Nanobody mutants against a Pseudomonas DUF2218 domain-containing protein

An aspartate stands on a helix of the target, a DUF2218 domain-containing protein from Pseudomonas, with its charge just one turn from a nonpolar proline and valine. The binder, a nanobody, faces this helix and the nearby loops. All structures and binding effects described here are computed predictions, and none is a measurement.

Target sequence: MPESRATVSTEHAVRCVTRLCRHWSHKFQVSFDESRGEIFFDPARCVLTVIEGGLQVLIEAPDEATLDQLEPVVADHLQRMVADEALQISWQR

Starting nanobody: QVQLVESGGGMVQPGGSLRLSCAASGFTFSESALSWVRRAPGKGPEWVSYIGSDGKFKLYADSVKGRFTISRDNAKNTLYLQMNSLKPEDTALYYCARLDIGNSVRTYWGQGTQVTVSS

Backbone model:
């Protein structure tokens, strides 16, 4: 499956993962703890991993067009989790 | 039942401006994020811009940053794209797109509106 990845610098990585996963658990199948979250958008998925100084984000999707649509959605929602900090999110494929 | 109808395209000279509209029905517009996508002649789809459901979060492709502005009017169920400083490479069929991430990921498209930029 096509993939897209971003490394995001933030002081609030755990907050990003837990808030986003809790928010989306109302609509999707979600599994998470303080270090990692997985959101299943069927057939796509998003994985968030806490790392030193921030987090890594992975999107897997069935095609490039779906990646194009999901990247801004994930970025939008990550930014909402830390409204007082501007995130720099650059996707690599 | 989802309908997206684009309008506002046309022919303009380089440096000109156009405003595209997308009339939406068949879903709760105010709860949906929306995108503009374009297809240039002989090319695949290229994402152009994204706007979140409340109109606050906006993203642009590098190729259009500073020239295009996405906006929405949730009272009128309408998405807009203001295109300024148009270039020949902006020539494309422009589509309004809705990504539904409810039960499964699905993208809805309109018929598109043609923008042609030529000297």
């Amino acid at each position: 499956m096509p993939e897209s990845r971003a490394t995001v610098s933030t002081e609030h990585a755990v907050r990003c993962v837990t808030r986003l996963c809790r928010h989306w658990s109302h609509k999707f199948q979600v599994s998470f703890d303080e270090s990692r979250g997985e959101i299943f958008f069927d057939p796509a998925r998003c994985v968030l991993t806490v790392i030193e100084g921030g987090l890594q984000v992975l999107i897997e999707a069935p095609d490039e067009a779906t990646l194009d649509q999901l990247e801004p959605v994930v970025a939008d929602h990550l930014q909402r989790m830390v409204a007082d900090e501007a995130l720099q999110i650059s996707w690599q494929r | 039942q989802v309908q997206l109808v684009e309008s506002g395209g046309g022919m303009v000279q380089p440096g000109g401006s156009l405003r595209l509209s997308c009339a939406a029905s068949g879903f709760t517009f105010s709860e949906s994020a929306l995108s503009w996508v374009r297809r240039a002649p002989g090319k695949g789809p290229e994402w152009v811009s994204y706007i979140g459901s409340d109109g606050k979060f906006k993203l642009y492709a590098d190729s259009v940053k500073g020239r295009f502005t996405i906006s929405r009017d949730n009272a009128k169920n309408t998405l807009y794209l203001q295109m300024n400083s148009l270039k020949p490479e902006d020539t494309a069929l422009y589509y309004c797109a809705r990504l539904d991430i409810g039960n499964s990921v699905r993208t809805y498209w309109g018929q598109g509106t043609q923008v042609t930029v030529s000297s």

Numbering is sequential along each chain and follows no antibody scheme. Each mutant is made from, and compared with, the running best, which at first is the starting nanobody.

1. Problem: F to H at position 57, in CDR2: good idea or bad idea for binding? Solution: Bad idea; predicted binding drops sharply. F57 rests against target A75, D76 and Q79, whereas the histidine mutant has no reliable placement on the target. A smaller, more polar ring may cover this stretch of helix poorly.

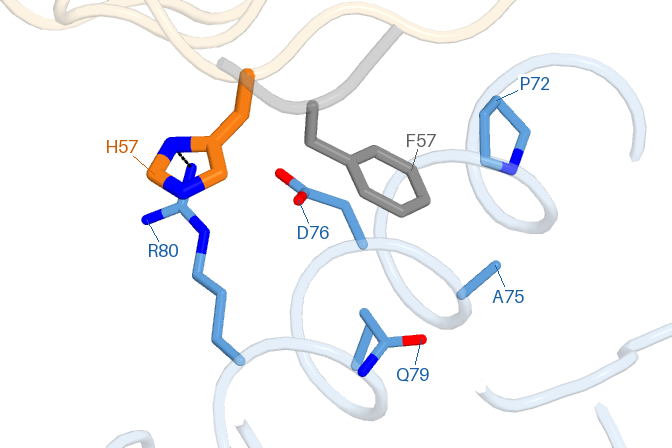
F to H at position 57, with the old side chain gray, the new one orange, and target P72, A75, D76, Q79 and R80 blue. Each close-up shows one of several predicted models, with close polar atoms joined by dashes; the text follows the consensus of the predictions, so the two can differ.

2. Problem: True or false: D to W at position 54, in CDR2, makes the nanobody a weaker binder. Solution: True, it is predicted to be far weaker. D54 has no steady contact with the target, and the mutant cannot be placed with confidence, so contacts do not explain the loss.

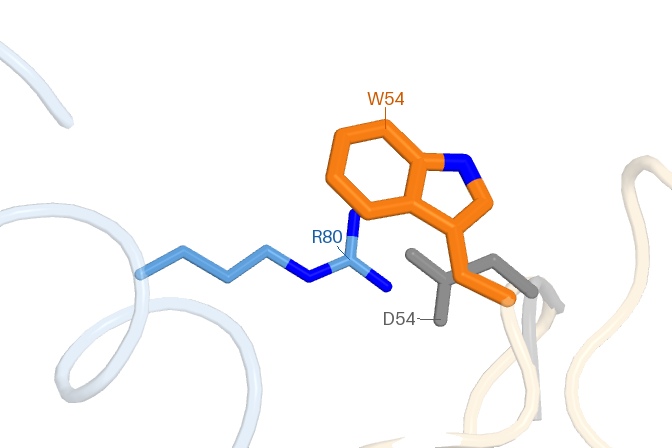
D to W at position 54, with target R80.

3. Problem: Gain, loss or no change from A to Y at position 33, in CDR1? Solution: A large predicted gain. A33 makes no lasting contact, but Y33 lies against target V73 and H77 and hydrogen-bonds to H77. Tyrosine seems to supply both the reach and the polar tip that this mixed surface suits. This mutant becomes the running best.

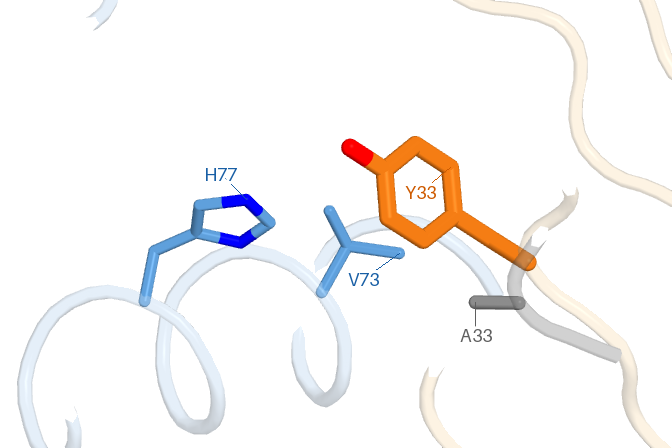
A to Y at position 33, with target V73 and H77.

4. Problem: G to A at position 52 with D to P at position 54, both in CDR2: good idea or bad idea? Solution: Bad idea; modelled binding falls steeply. G52 only grazes target D76, D54 has no steady partner, and the mutant finds no dependable binding position. Both mutations restrict the backbone and might distort the loop, but their effects cannot be separated.

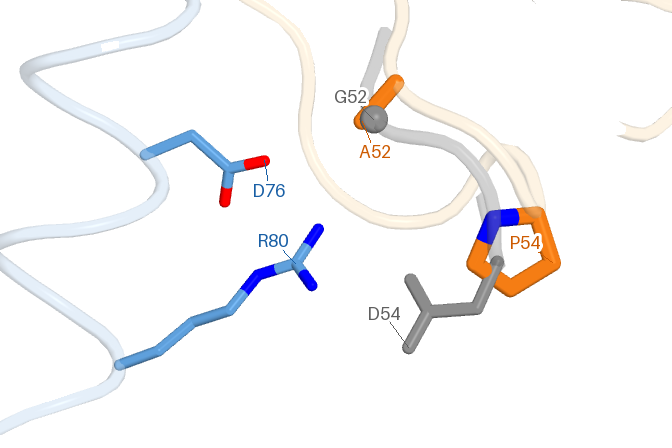
G to A at position 52 and D to P at position 54, with target D76 and R80.

5. Problem: True or false: I to W at position 101, in CDR3, weakens binding. Solution: True, computed binding is weaker. I101 sits against target F28 and F41. Tryptophan keeps both and adds target L70 and V73, while binder S35 gains a hydrogen bond to target Q69. These added contacts do not explain the loss, though the bulky ring may fit less comfortably.

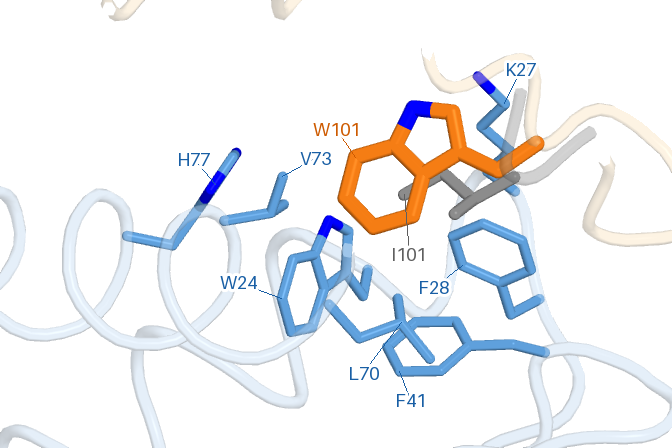
I to W at position 101, with target residues including F28, F41, L70 and V73.

6. Problem: Gain, loss or no change from Y to F at position 50, in CDR2? Solution: A large predicted loss. Y50 meets target P72, V73 and D76 and hydrogen-bonds to D76. Phenylalanine keeps the proline and valine but loses the aspartate. Since only the hydroxyl is removed, its bond to the carboxylate probably matters greatly.

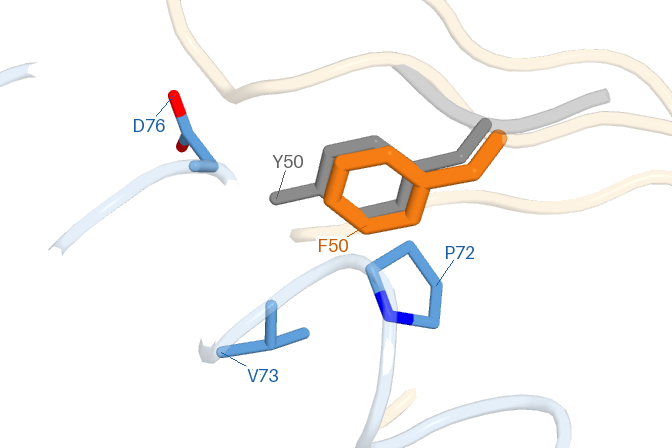
Y to F at position 50, with target P72, V73 and D76.

7. Problem: Y to S at position 33, in CDR1: good idea or bad idea? Solution: Bad idea; expected affinity drops. Serine merely brushes target V73 and gives up tyrosine's packing and hydrogen bond with target H77. A hydroxyl on so short a side chain apparently cannot span the gap.

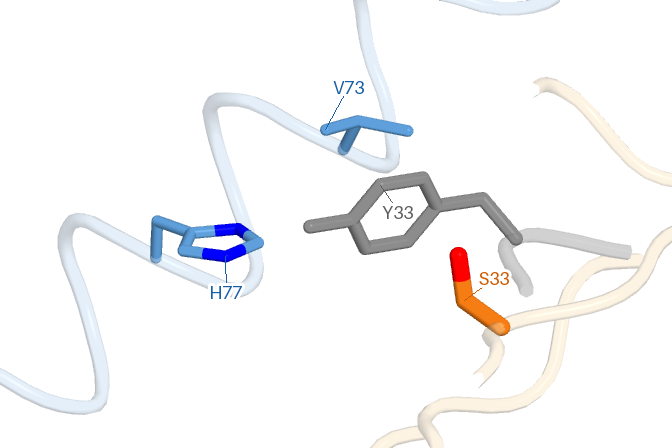
Y to S at position 33, with target V73 and H77.

8. Problem: True or false: Y to R at position 50, in CDR2, with G to I at position 102, in CDR3, weakens binding. Solution: True, predicted binding is far weaker. In the running best, Y50 bonds to target D76 and G102 skims target F28; the mutant has no trustworthy placement. Losing the tyrosine is a plausible cause, although the isoleucine may contribute.

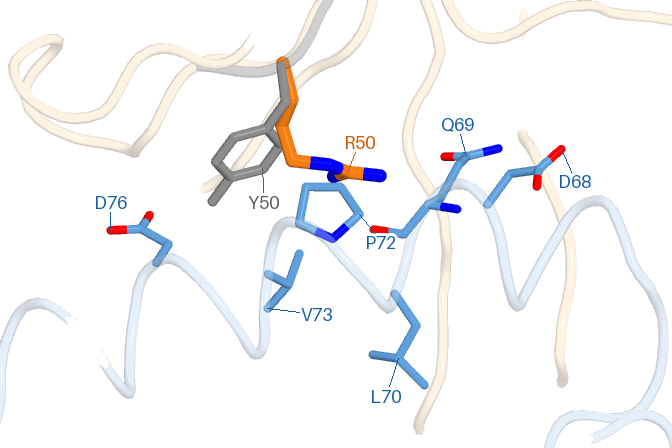
Y to R at position 50, overlaid on the earlier design's pose, with target residues including P72, V73 and D76.

9. Problem: Gain, loss or no change from F to N at position 57, in CDR2? Solution: A large computed loss. Asparagine touches and hydrogen-bonds to target D76 but lets go of target A75 and Q79. Binder D54 also gains a salt bridge with target R80. These polar links seem a poor exchange for the ring's broad coverage.

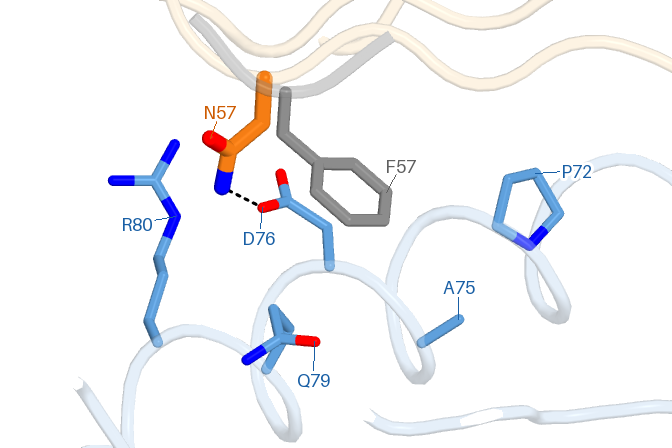
F to N at position 57, with target P72, A75, D76, Q79 and R80.

10. Problem: F to R at position 57: good idea or bad idea? Solution: Bad idea; predicted affinity falls a long way. Arginine keeps contact with target D76 and Q79 and forms a salt bridge with D76, but it loses target A75 and brings its positive charge near target R80. Repulsion and the missing ring probably outweigh the salt bridge.

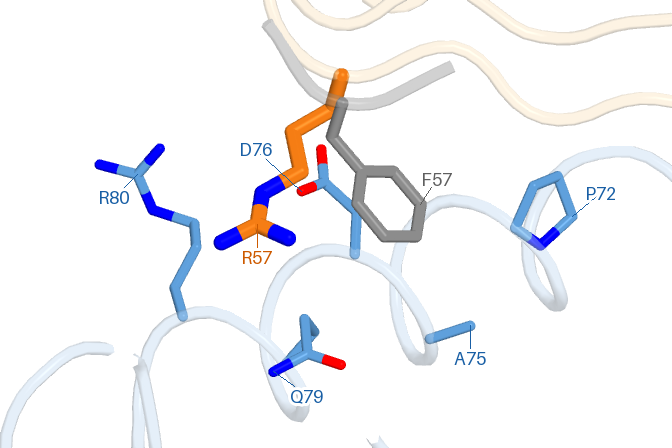
F to R at position 57, with target P72, A75, D76, Q79 and R80.

11. Problem: True or false: R to Q at position 98, in CDR3, weakens binding. Solution: False; modelled binding barely shifts. R98 only grazes target Q69, and glutamine has no steady contact, suggesting that this side chain adds little to the interface. Binder V105 loses its backbone hydrogen bond with target F41 at no evident cost. The running best keeps R98.

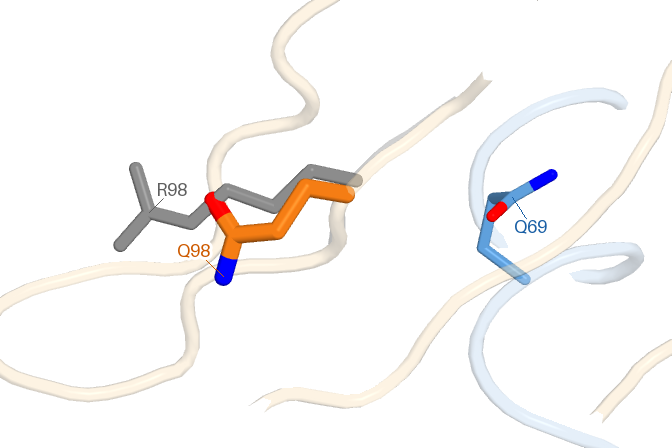
R to Q at position 98, with target Q69.

12. Problem: Gain, loss or no change from L to I at position 99, in CDR3? Solution: Essentially no predicted change. L99 lies against target Q69, L70 and V73, and isoleucine keeps all but L70. Binder V105 takes up that contact and binder S35 hydrogen-bonds to target Q69, which may compensate. L99 stays.

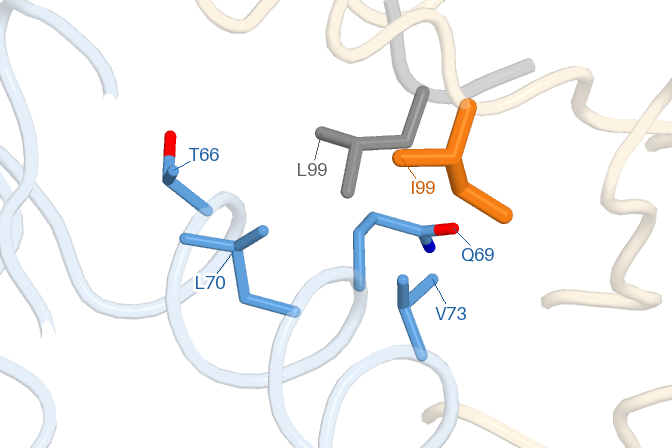
L to I at position 99, with target T66, Q69, L70 and V73.

13. Problem: Y to V at position 33, in CDR1, with R to E at position 98, in CDR3: good idea or bad idea? Solution: Bad idea; computed binding drops sharply. Y33 engages target V73 and H77, R98 hardly meets target Q69, and the mutant cannot be reliably positioned. Valine lacks tyrosine's reach and hydroxyl, but the charge reversal could share the blame.

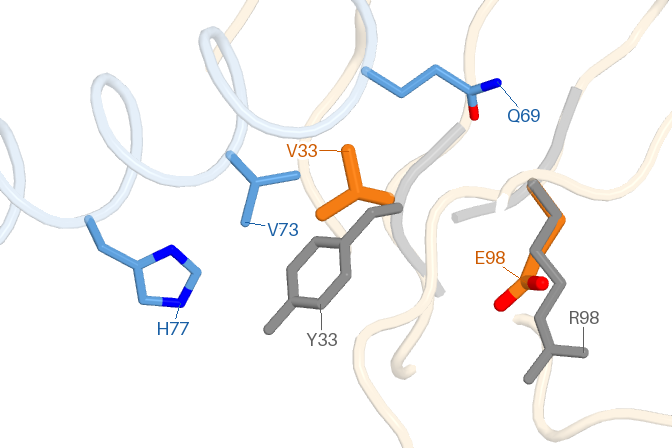
Y to V at position 33 and R to E at position 98, overlaid on the earlier design's pose, with target Q69, V73 and H77.

14. Problem: True or false: Y to I at position 50, in CDR2, weakens binding. Solution: True, it is predicted to be far weaker. Isoleucine keeps target P72 but loses V73 and D76. Binder Y33 switches its hydrogen bond from target H77 to D76, binder F57 trades target A75 and Q79 for P72, and binder S35 bonds to target Q69. Y50 may therefore also hold its neighbors in register.

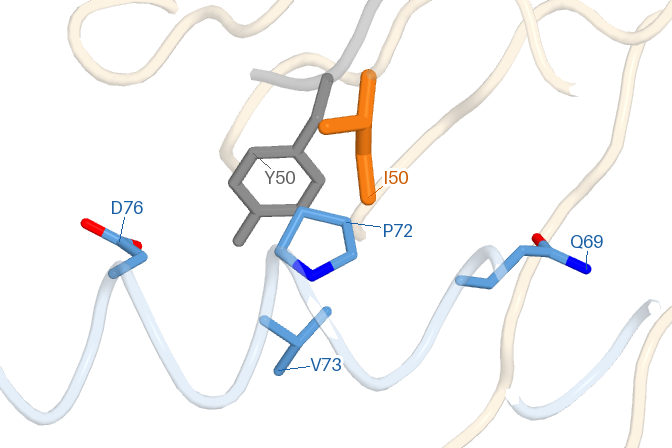
Y to I at position 50, with target Q69, P72, V73 and D76.

15. Problem: Gain, loss or no change from G to Y at position 52, in CDR2? Solution: A large predicted loss. Glycine sits just within reach of target D76, and with tyrosine no convincing complex emerges. There may be no room for a ring, or the loop may need glycine's flexibility.

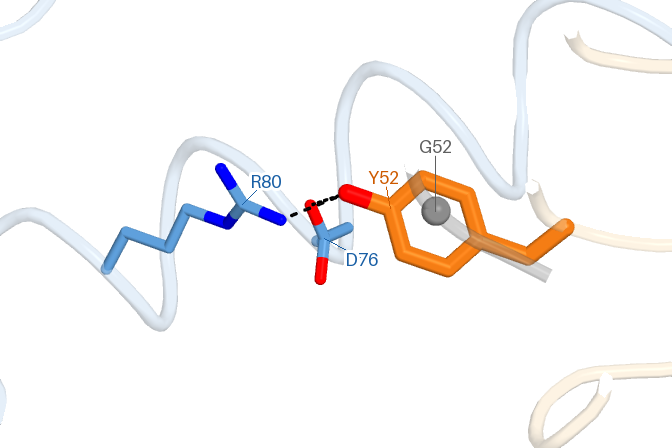
G to Y at position 52, with target D76 and R80.

16. Problem: A to V at position 97 with S to G at position 104, both in CDR3: good idea or bad idea? Solution: Good idea; predicted affinity rises. Valine settles against target Q69, which alanine only brushes, and binder S35 gains a hydrogen bond to the same glutamine. Position 104 skims target F41 and D42 before and after. Fuller packing or a more flexible loop could be responsible, and both mutations enter the running best.

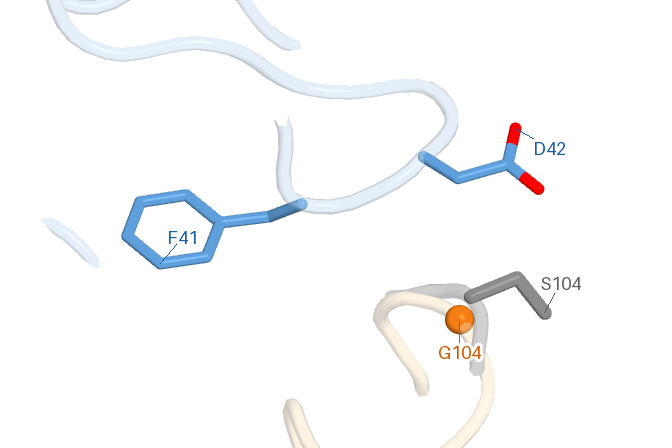
S to G at position 104, with target F41 and D42.

17. Problem: True or false: F to Y at position 57, in CDR2, with G to E at position 102, in CDR3, weakens binding. Solution: False; expected binding holds about steady. Tyrosine preserves the ring's contacts with target A75, D76 and Q79. Where glycine grazes target F28, glutamate meets target K27 in a salt bridge. The mutations may each be neutral or may cancel out, and neither is kept.

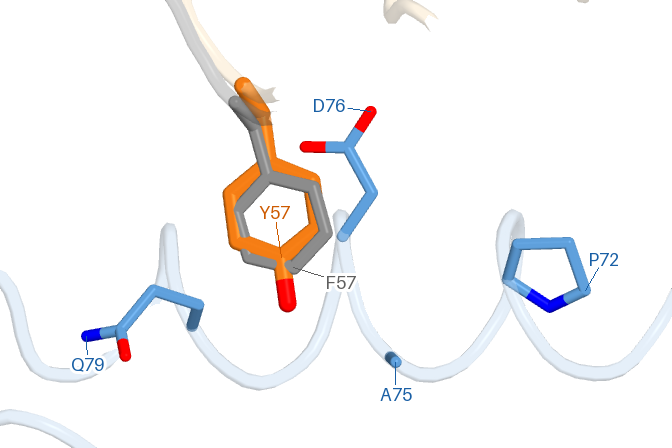
F to Y at position 57, with target P72, A75, D76 and Q79.

18. Problem: Gain, loss or no change from S to Y at position 35, in CDR1? Solution: A predicted loss. Serine hydrogen-bonds to target Q69; tyrosine bonds to that residue's backbone and presses against it and target P72. Binder I101 and V105 pick up target W24 and L70, respectively. However, binder V97 loses target Q69, binder L99 loses target V73, and V105 loses its backbone bond with target F41. The larger side chain probably displaces CDR3.

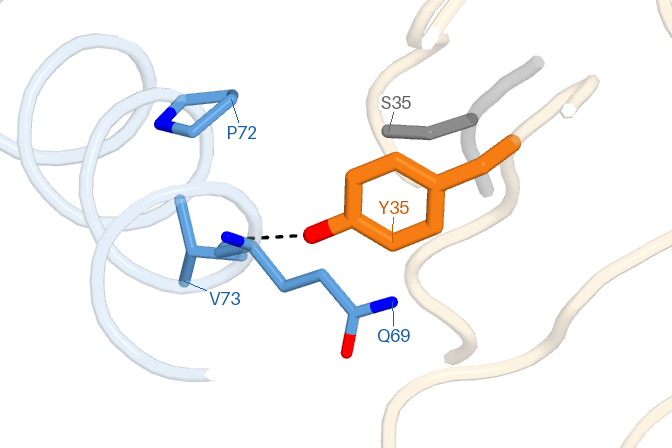
S to Y at position 35, with target Q69, P72 and V73.

19. Problem: T to I at position 107, in CDR3: good idea or bad idea? Solution: Good idea; computed affinity rises. Threonine contacts only target Q69, while isoleucine also reaches target A65 and T66. The longer, nonpolar side chain likely covers their methyl groups better. This mutant becomes the running best.

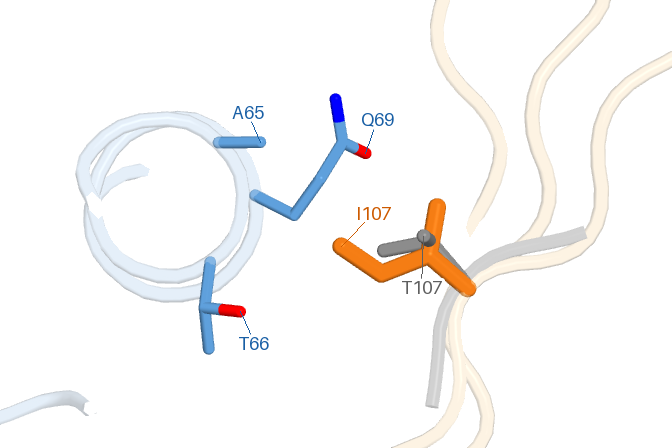
T to I at position 107, with target A65, T66 and Q69.

The best design overall carries A to Y at position 33, A to V at position 97, S to G at position 104 and T to I at position 107. It is predicted to bind far better than the starting nanobody, and its interface is modelled with confidence.

Final nanobody: QVQLVESGGGMVQPGGSLRLSCAASGFTFSESYLSWVRRAPGKGPEWVSYIGSDGKFKLYADSVKGRFTISRDNAKNTLYLQMNSLKPEDTALYYCVRLDIGNGVRIYWGQGTQVTVSS

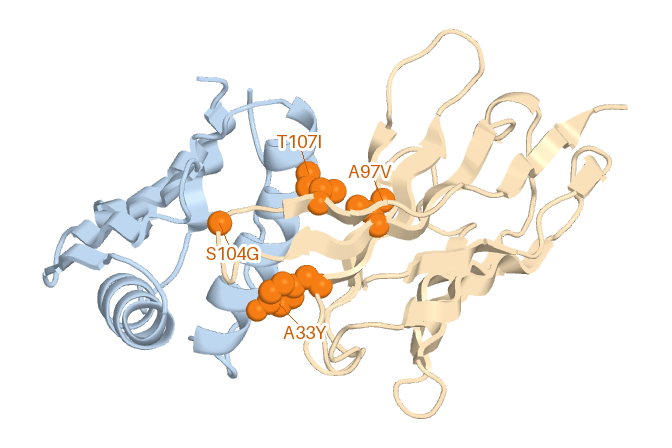
The final complex, with the target pale blue, the binder pale orange and the side chains that differ from the start as orange spheres.

The predictions favor a binder that lays aromatic rings along the target helix from P72 to Q79. Binder position 50 wants tyrosine, with its hydroxyl on target D76, and position 33 wants tyrosine to reach target V73 and H77. Position 57 suits phenylalanine, with tyrosine tolerated in a double mutant. Around these, binder W47 covers target D68 and P72, binder L59 also meets P72, and binder S53 hydrogen-bonds to target R80.

Near target Q69, the predictions favor a small serine at binder position 35 and aliphatic side chains in CDR3: leucine or isoleucine at 99, isoleucine at 107, and valine at 97, tested only alongside glycine at 104. Binder I101 suits target F28 and F41, while binder V105 pairs its backbone with target F41 and D42.

The predictions argue against bulky aromatics at binder positions 35, 52, 54 and 101, against histidine, asparagine or arginine at 57, and against replacing the tyrosine at 33 or 50. On this target, a new hydrogen bond or salt bridge is not expected to repay the loss of a well-fitted ring.